User: The target is a cobalamin biosynthesis protein from an unclassified Rhizobium.

Target sequence: MAARLWLGFGLSEAAAAGDAVDAIAELFSELGLTPADLAGVGTIDRRADHPAVGRVETLFGRPVMLFSAERLERETPRLKKPSETIFRLMGCHGVAEAAALALAGEGAELLVEKRLMRRVTLALARSFD

Starting binder: MSAEEDLRRVLEKHAPSPLIRRAFEREPGTLSGFSEEEVREIDAAFSEIDGAVTRAEDERAAQ

Co-folded model of the target and the binder:
């Protein structure tokens, strides 16, 4: 099977409902990607009720995968941009990169490191099977 | 060079409010003891601080 792409995102509580889909659209325009190119998308479970999450689910036509801070913290050795500030806020050293890597599995690589866009952080991981 | 050094510099420059300082001193991953309004303020401030630290890291890497 070919390479698969996995998107992770983080957002502040103050993010607007459209901020995540707008940030994703900008990133995908830069990379020449569409929602159909992704195998999955994820974020931290603490944001599950944020309206931006529902918008992302609509964009991809699939559920956003939700991860606990404890699960995301297991990815910390693989993070490129770990954050002490996020650790104090959330209990894990990163959300966007960690969610992308958790989705992609062991041996995956970050294709796009944590990028801040529109009060949203984005990261993209690639897995090979 | 470290994210801790970048954070220290950002905090010194931003001179965070007493509320934000209290939030930094608590156990990681919990905001118990704060009101809903305070939690929103802490979340926003931490997001701004994280953005500032991330930009500092990116600037160093580009040199």
């Amino acid at each position: 099977m070919a390479a698969r792409l996995w998107l992770g995102f983080g957002l502040s509580e103050a993010a607007a409902a459209g901020d995540a889909v707008d940030a994703i659209a900008e990133l995908f325009s830069e990379l020449g990607l569409t929602p159909a190119d992704l195998a999955g998308v994820g974020t931290i479970d603490r944001r599950a009720d944020h309206p931006a999450v529902g918008r992302v689910e609509t964009l991809f036509g699939r559920p956003v995968m939700l991860f606990s801070a404890e699960r995301l913290e297991r990815e910390t050795p693989r993070l490129k941009k770990p954050s002490e500030t996020i650790f104090r806020l959330m209990g894990c050293h990163g959300v966007a990169e960690a969610a992308a890597l958790a989705l992609a599995g062991e041996g995956a690589e970050l294709l796009v490191e944590k990028r801040l866009m529109r009060r949203v952080t984005l990261a993209l991981a690639r897995s090979f099977d | 060079m470290s994210a801790e050094e970048d954070l220290r510099r950002v905090l010194e420059k931003h001179a965070p409010s007493p509320l934000i300082r209290r939030a930094f001193e608590r156990e990681p991953g919990t905001l118990s003891g704060f009101s809903e309004e305070e939690v929103r303020e802490i979340d926003a401030a931490f997001s701004e601080i994280d953005g500032a630290v991330t930009r500092a890291e990116d600037e160093r890497a580009a040199q």

Advisor: All structures here, and all gains or losses in binding, are computed rather than measured.

User: Does Asp43→Tyr with Asp50→Met reduce the binder's affinity for the target?

Advisor: Yes, predicted affinity falls sharply. In the binder's third helix, Asp43 forms a salt bridge with target Arg47 and a hydrogen bond to the backbone of Glu13. Binder Asp50 pairs with target Lys114 and hydrogen-bonds to Ser83. Neutral replacements cannot keep those salt bridges, a likely cost, though the mutant has no reliable modelled placement.

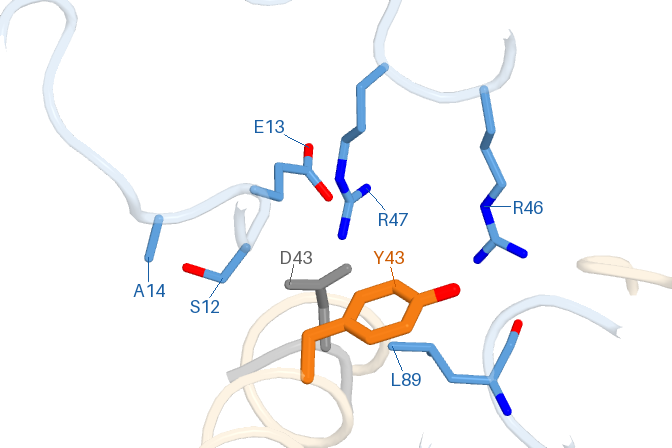
Asp43→Tyr overlaid on the earlier pose near target Glu13 and Arg47, with the old side chain gray, the new one orange and target residues blue. Dashes in these pictures mark polar contacts in a single prediction; the text goes by what most predictions agree on, which may be fewer bonds.

User: What's the effect of Glu27→Pro on binding?

Advisor: Positive, and strongly so in the prediction. This mutant becomes the working design. Either residue only grazes target Arg88, so contacts don't explain the gain. Proline may stiffen this binder loop, whose neighboring backbone hydrogen-bonds to that arginine.

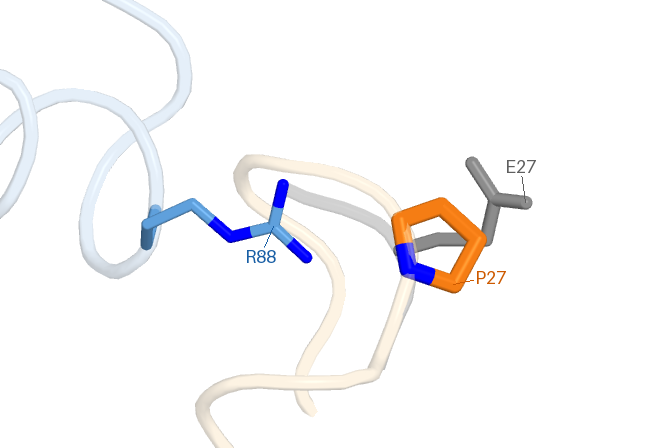
Glu27→Pro beside target Arg88.

User: What's the binding verdict on Asp43→His with Phe46→Tyr?

Advisor: Unfavorable: much weaker predicted binding. In the working design, Asp43 pairs with target Arg46 and Arg47, while Phe46, on the same binder helix, rests against target Thr85, Arg88 and Leu89. The mutant cannot be placed confidently. Losing the charge or crowding in a hydroxyl could each be responsible.

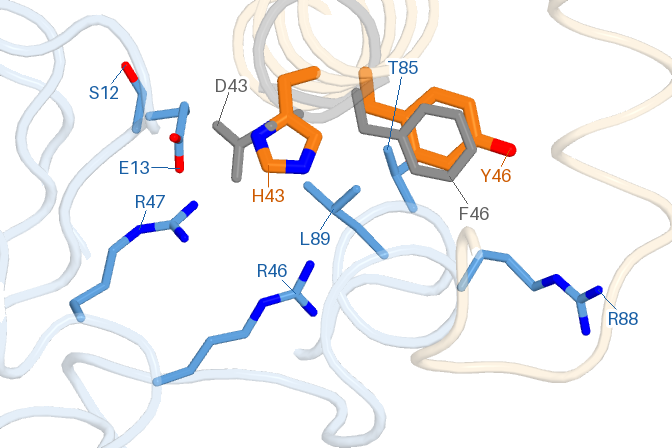
Asp43→His and Phe46→Tyr with target Arg46, Arg47, Thr85, Arg88 and Leu89.

User: Does Pro28→Val reduce affinity?

Advisor: Yes, computed affinity drops a long way. The binder's loop proline lies against target Phe87 and Arg88, whereas valine keeps only Phe87. The ring probably supplies both a close fit to the arginine and a useful backbone shape.

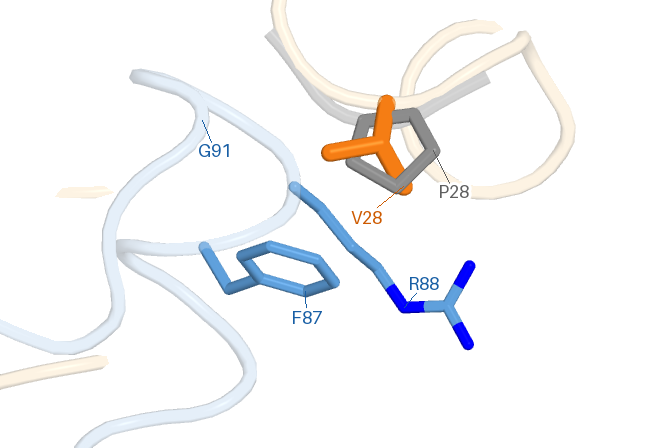
Pro28→Val near target Phe87, Arg88 and Gly91.

User: How does Ile42→Gln with Asp50→Met affect binding?

Advisor: Negatively, by a large predicted margin. Binder Ile42, in the third helix, only brushes target Leu89, but binder Asp50 engages target Ser83, Thr85, Ile86 and Lys114. No dependable pose emerges. Losing the aspartate's polar bonds is a plausible cause, although glutamine might also disturb the binder's own packing.

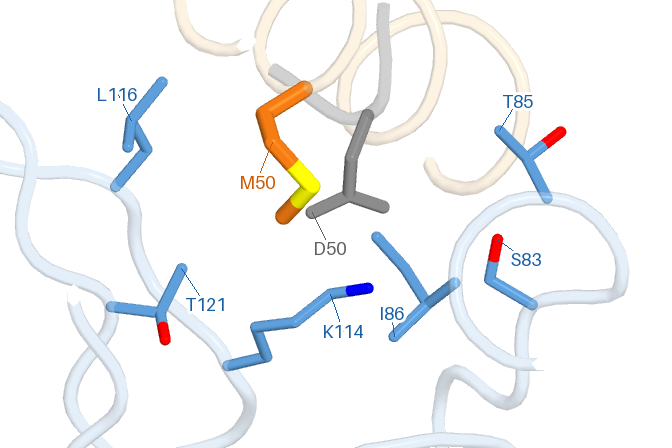
Asp50→Met among target Ser83, Thr85, Ile86 and Lys114.

User: What's the verdict on Phe24→Trp?

Advisor: Favorable: stronger predicted binding, so Trp24 joins the working design. In the binder's second helix, Phe24 leans on target Arg88 and hydrogen-bonds to it through the backbone. Tryptophan keeps both interactions and also reaches target Glu84 and Thr85. Its broader ring seems to outweigh a lost contact between binder Arg40 and target Glu13.

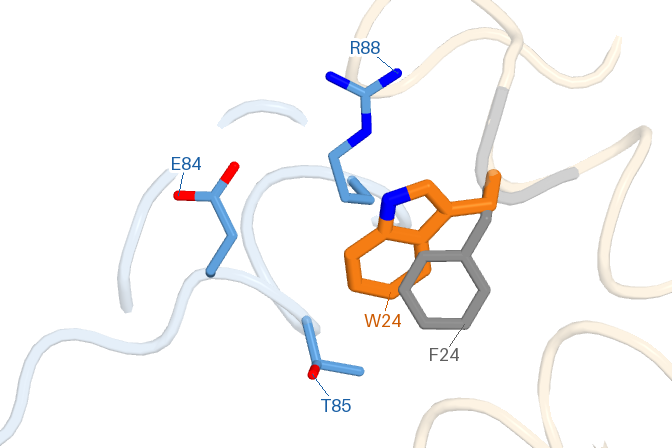
Phe24→Trp with target Glu84, Thr85 and Arg88.

User: Does Asp58→Glu lower affinity?

Advisor: No, predicted affinity seems steady, and Asp58 stays. Late in the binder's third helix, aspartate forms a salt bridge with target Lys81. The longer glutamate instead hydrogen-bonds to the backbone of target Leu116, apparently an even trade.

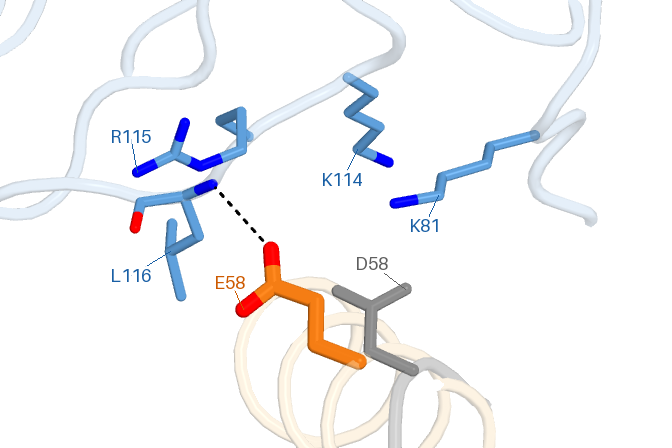
Asp58→Glu near target Lys81 and Leu116.

User: What's the effect of Ser32→Glu?

Advisor: Neutral, as modelled, so the working design keeps Ser32. Neither residue makes a lasting contact with the target from this binder loop, which probably explains why the added charge matters little.

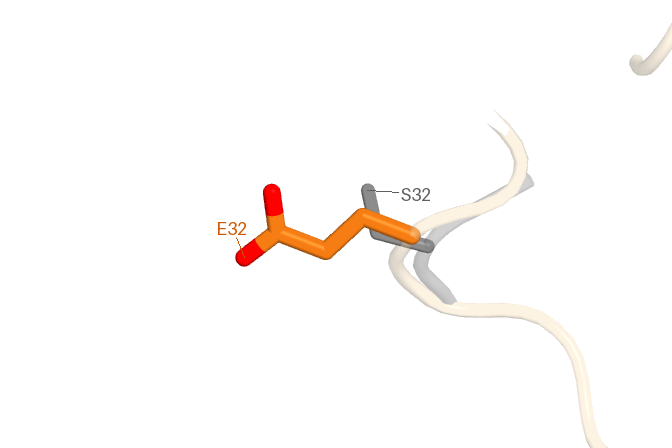
Ser32→Glu, with no target residue close enough to draw.

User: What's the binding verdict on Phe46→Arg with Asp58→Gly?

Advisor: Unfavorable: binding is expected to be far weaker, and the mutant has no trustworthy pose. Arginine would put a positive charge beside target Arg88 and Leu89, where the binder's aromatic ring sat. Glycine gives up the salt bridge to target Lys81 and may loosen the helix. Their shares of the loss can't be separated.

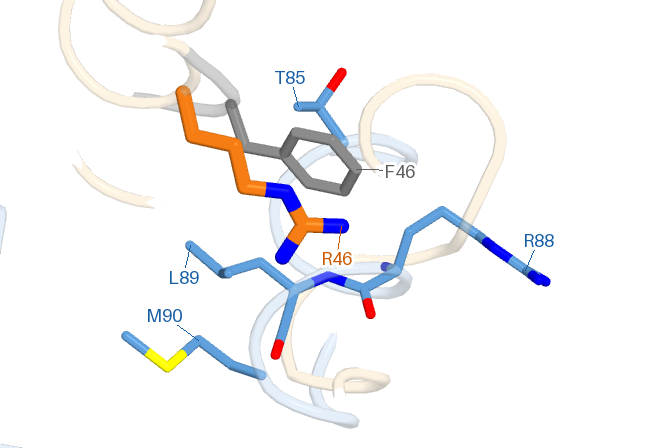
Phe46→Arg overlaid on the earlier pose near target Thr85, Arg88 and Leu89.

User: Does Glu25→Ala with Ile42→Glu reduce affinity?

Advisor: Yes, predicted affinity decreases steeply. Glu25, in the binder's second helix, hardly reaches target Arg88, and binder Ile42 hardly reaches target Leu89. These faint contacts don't explain the loss, and the mutant's placement is uncertain. Ile42 may support the binder's fold in a way a charged residue cannot.

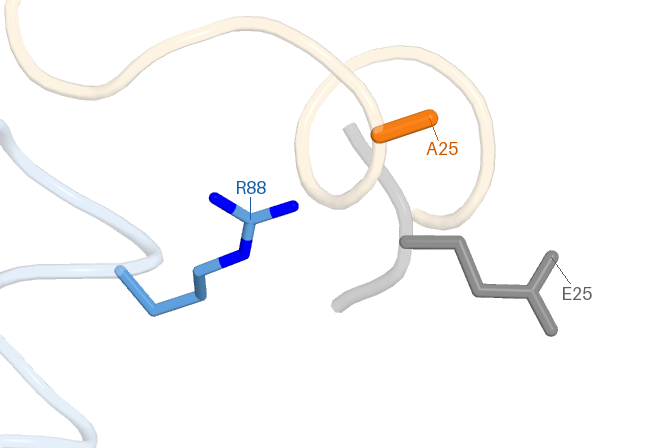
Glu25→Ala beside target Arg88.

User: What's the effect of Ser47→Thr with Gly51→Ala?

Advisor: Positive: predicted binding improves, and both mutations enter the working design. The original residues, in the binder's third helix, only skim the target. With one more methyl group each, threonine settles against target Ser12 and alanine against target Leu116. They probably fill small gaps, and alanine may also steady the helix, but neither can be credited alone.

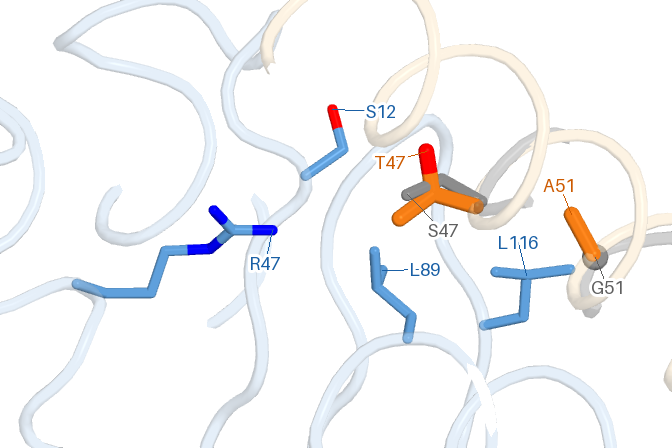
Ser47→Thr and Gly51→Ala with target Ser12, Leu89 and Leu116.

User: What's the verdict on Trp24→Asp with Phe46→Leu?

Advisor: Unfavorable: far weaker computed binding. Both binder rings press against target Thr85 and Arg88, and without them no convincing pose appears. The smaller replacements presumably leave too much of that target helix uncovered, even though aspartate's charge complements arginine.

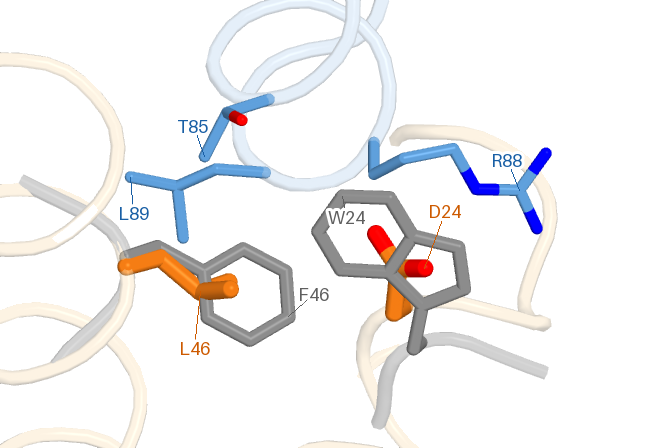
Trp24→Asp and Phe46→Leu overlaid on the earlier pose near target Thr85, Arg88 and Leu89.

User: Does Pro28→Asp with Asp43→Phe weaken binding?

Advisor: Yes, the predicted loss is large. The mutant gives up both the proline that fits target Phe87 and Arg88 and the carboxylate that holds target Arg47 and the Glu13 backbone. Either could matter, and the new contacts can't be modelled with confidence.

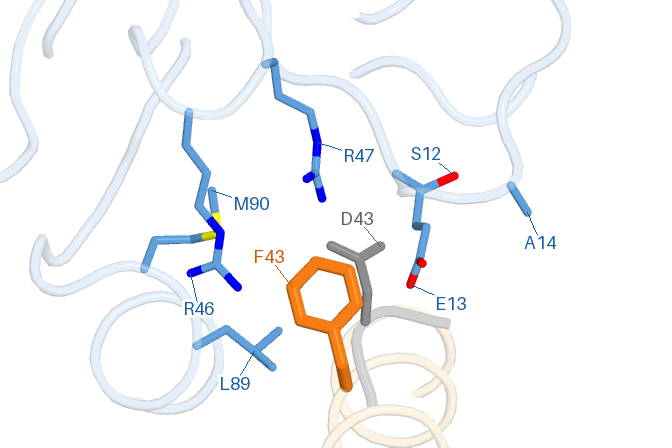
Asp43→Phe near target Glu13, Arg46, Arg47 and Leu89.

User: What does Ile42→Trp with Asp43→Tyr do to binding?

Advisor: Weakens it, and heavily in the prediction. Two bulky rings replace an isoleucine at the fringe of target Leu89 and the aspartate paired with target Arg47. The pose is unresolved, so lost charge pairing and crowding are only possible explanations.

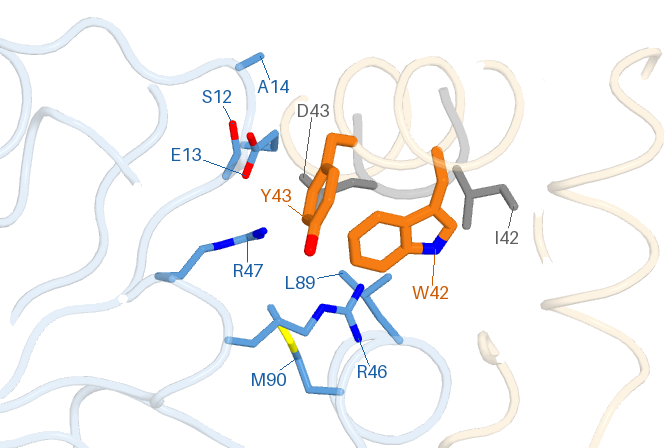
Ile42→Trp and Asp43→Tyr overlaid on the earlier pose near target Glu13, Arg47 and Leu89.

User: What's the binding verdict on Leu31→Met with Arg40→Tyr?

Advisor: Unfavorable: much weaker modelled binding. At binder loop position 31, either residue just grazes target Arg46 and Leu89. Tyrosine, in the third helix, lies against target Glu13 and Ala14, where arginine made little contact. However, binder Asp43 now sits near the like charge of target Glu13, and binder Arg55 loses touch with target Leu116. Removing Arg40's positive charge may leave the two acids repelling each other, though a cost from methionine can't be excluded.

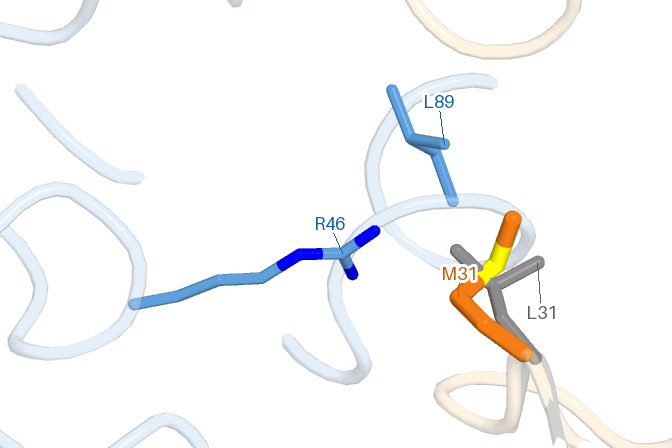
Leu31→Met near target Arg46 and Leu89.

User: Does Asp43→Glu with Phe46→Leu reduce affinity?

Advisor: Yes, predicted affinity falls greatly. Glutamate forms salt bridges with target Arg46 and Arg47, but loses aspartate's hydrogen bond to the target Glu13 backbone and approaches that residue's negative charge. Leucine keeps target Thr85 and Leu89 but misses Arg88. Binder Thr47, Ala51 and Arg55 also lose their contacts, although Trp24 gains one with target Glu84. Preserving charge and hydrophobicity seems insufficient when length and shape change.

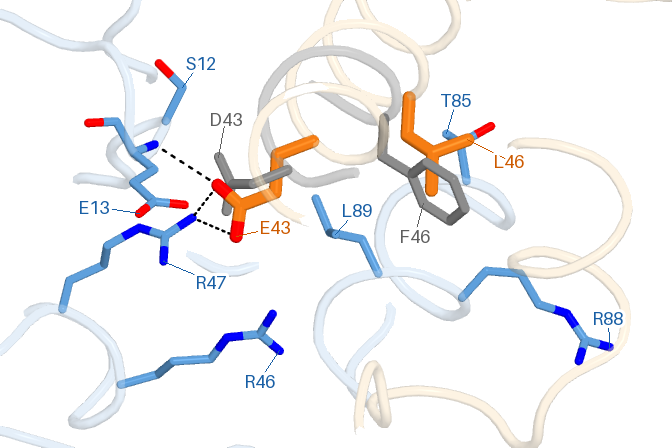
Asp43→Glu and Phe46→Leu with target Glu13, Arg46, Arg47, Thr85, Arg88 and Leu89.

User: Which design comes out best, and what does this target want from a binder?

Advisor: The best carries Phe24→Trp, Glu27→Pro, Ser47→Thr and Gly51→Ala. It is predicted to bind far better than the starting binder, with a confidently modelled interface.

Final binder: MSAEEDLRRVLEKHAPSPLIRRAWERPPGTLSGFSEEEVREIDAAFTEIDAAVTRAEDERAAQ

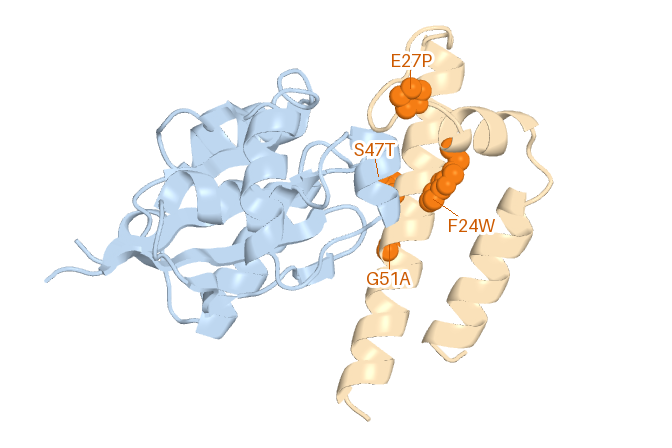
The final complex, with the target pale blue, the binder pale orange and side chains that differ from the start as orange spheres.

The predictions favor covering the target helix from Thr85 to Leu89 with rings, supplied by binder Trp24, Pro28 and Phe46. Target Arg88 is central, also taking hydrogen bonds from the binder backbone at positions 24, 26 and 29. Proline is preferred at binder position 27, perhaps because it shapes that loop.

Along the binder's third helix, they favor short acids, with Asp43 facing target Arg47 and the Glu13 backbone, and Asp50 facing target Ser83 and Lys114. The compact pair Thr47 and Ala51 adds contact with target Ser12 and Leu116. Binder position 58 accepts either acid, and position 32 tolerates glutamate.

They disfavor valine at binder position 28. Every mutant replacing binder Ile42, Asp43, Phe46 or Asp50 also fares much worse, as does Leu31→Met with Arg40→Tyr. Those substitutions are best avoided, though they all come in pairs, so the cost of each alone remains an inference.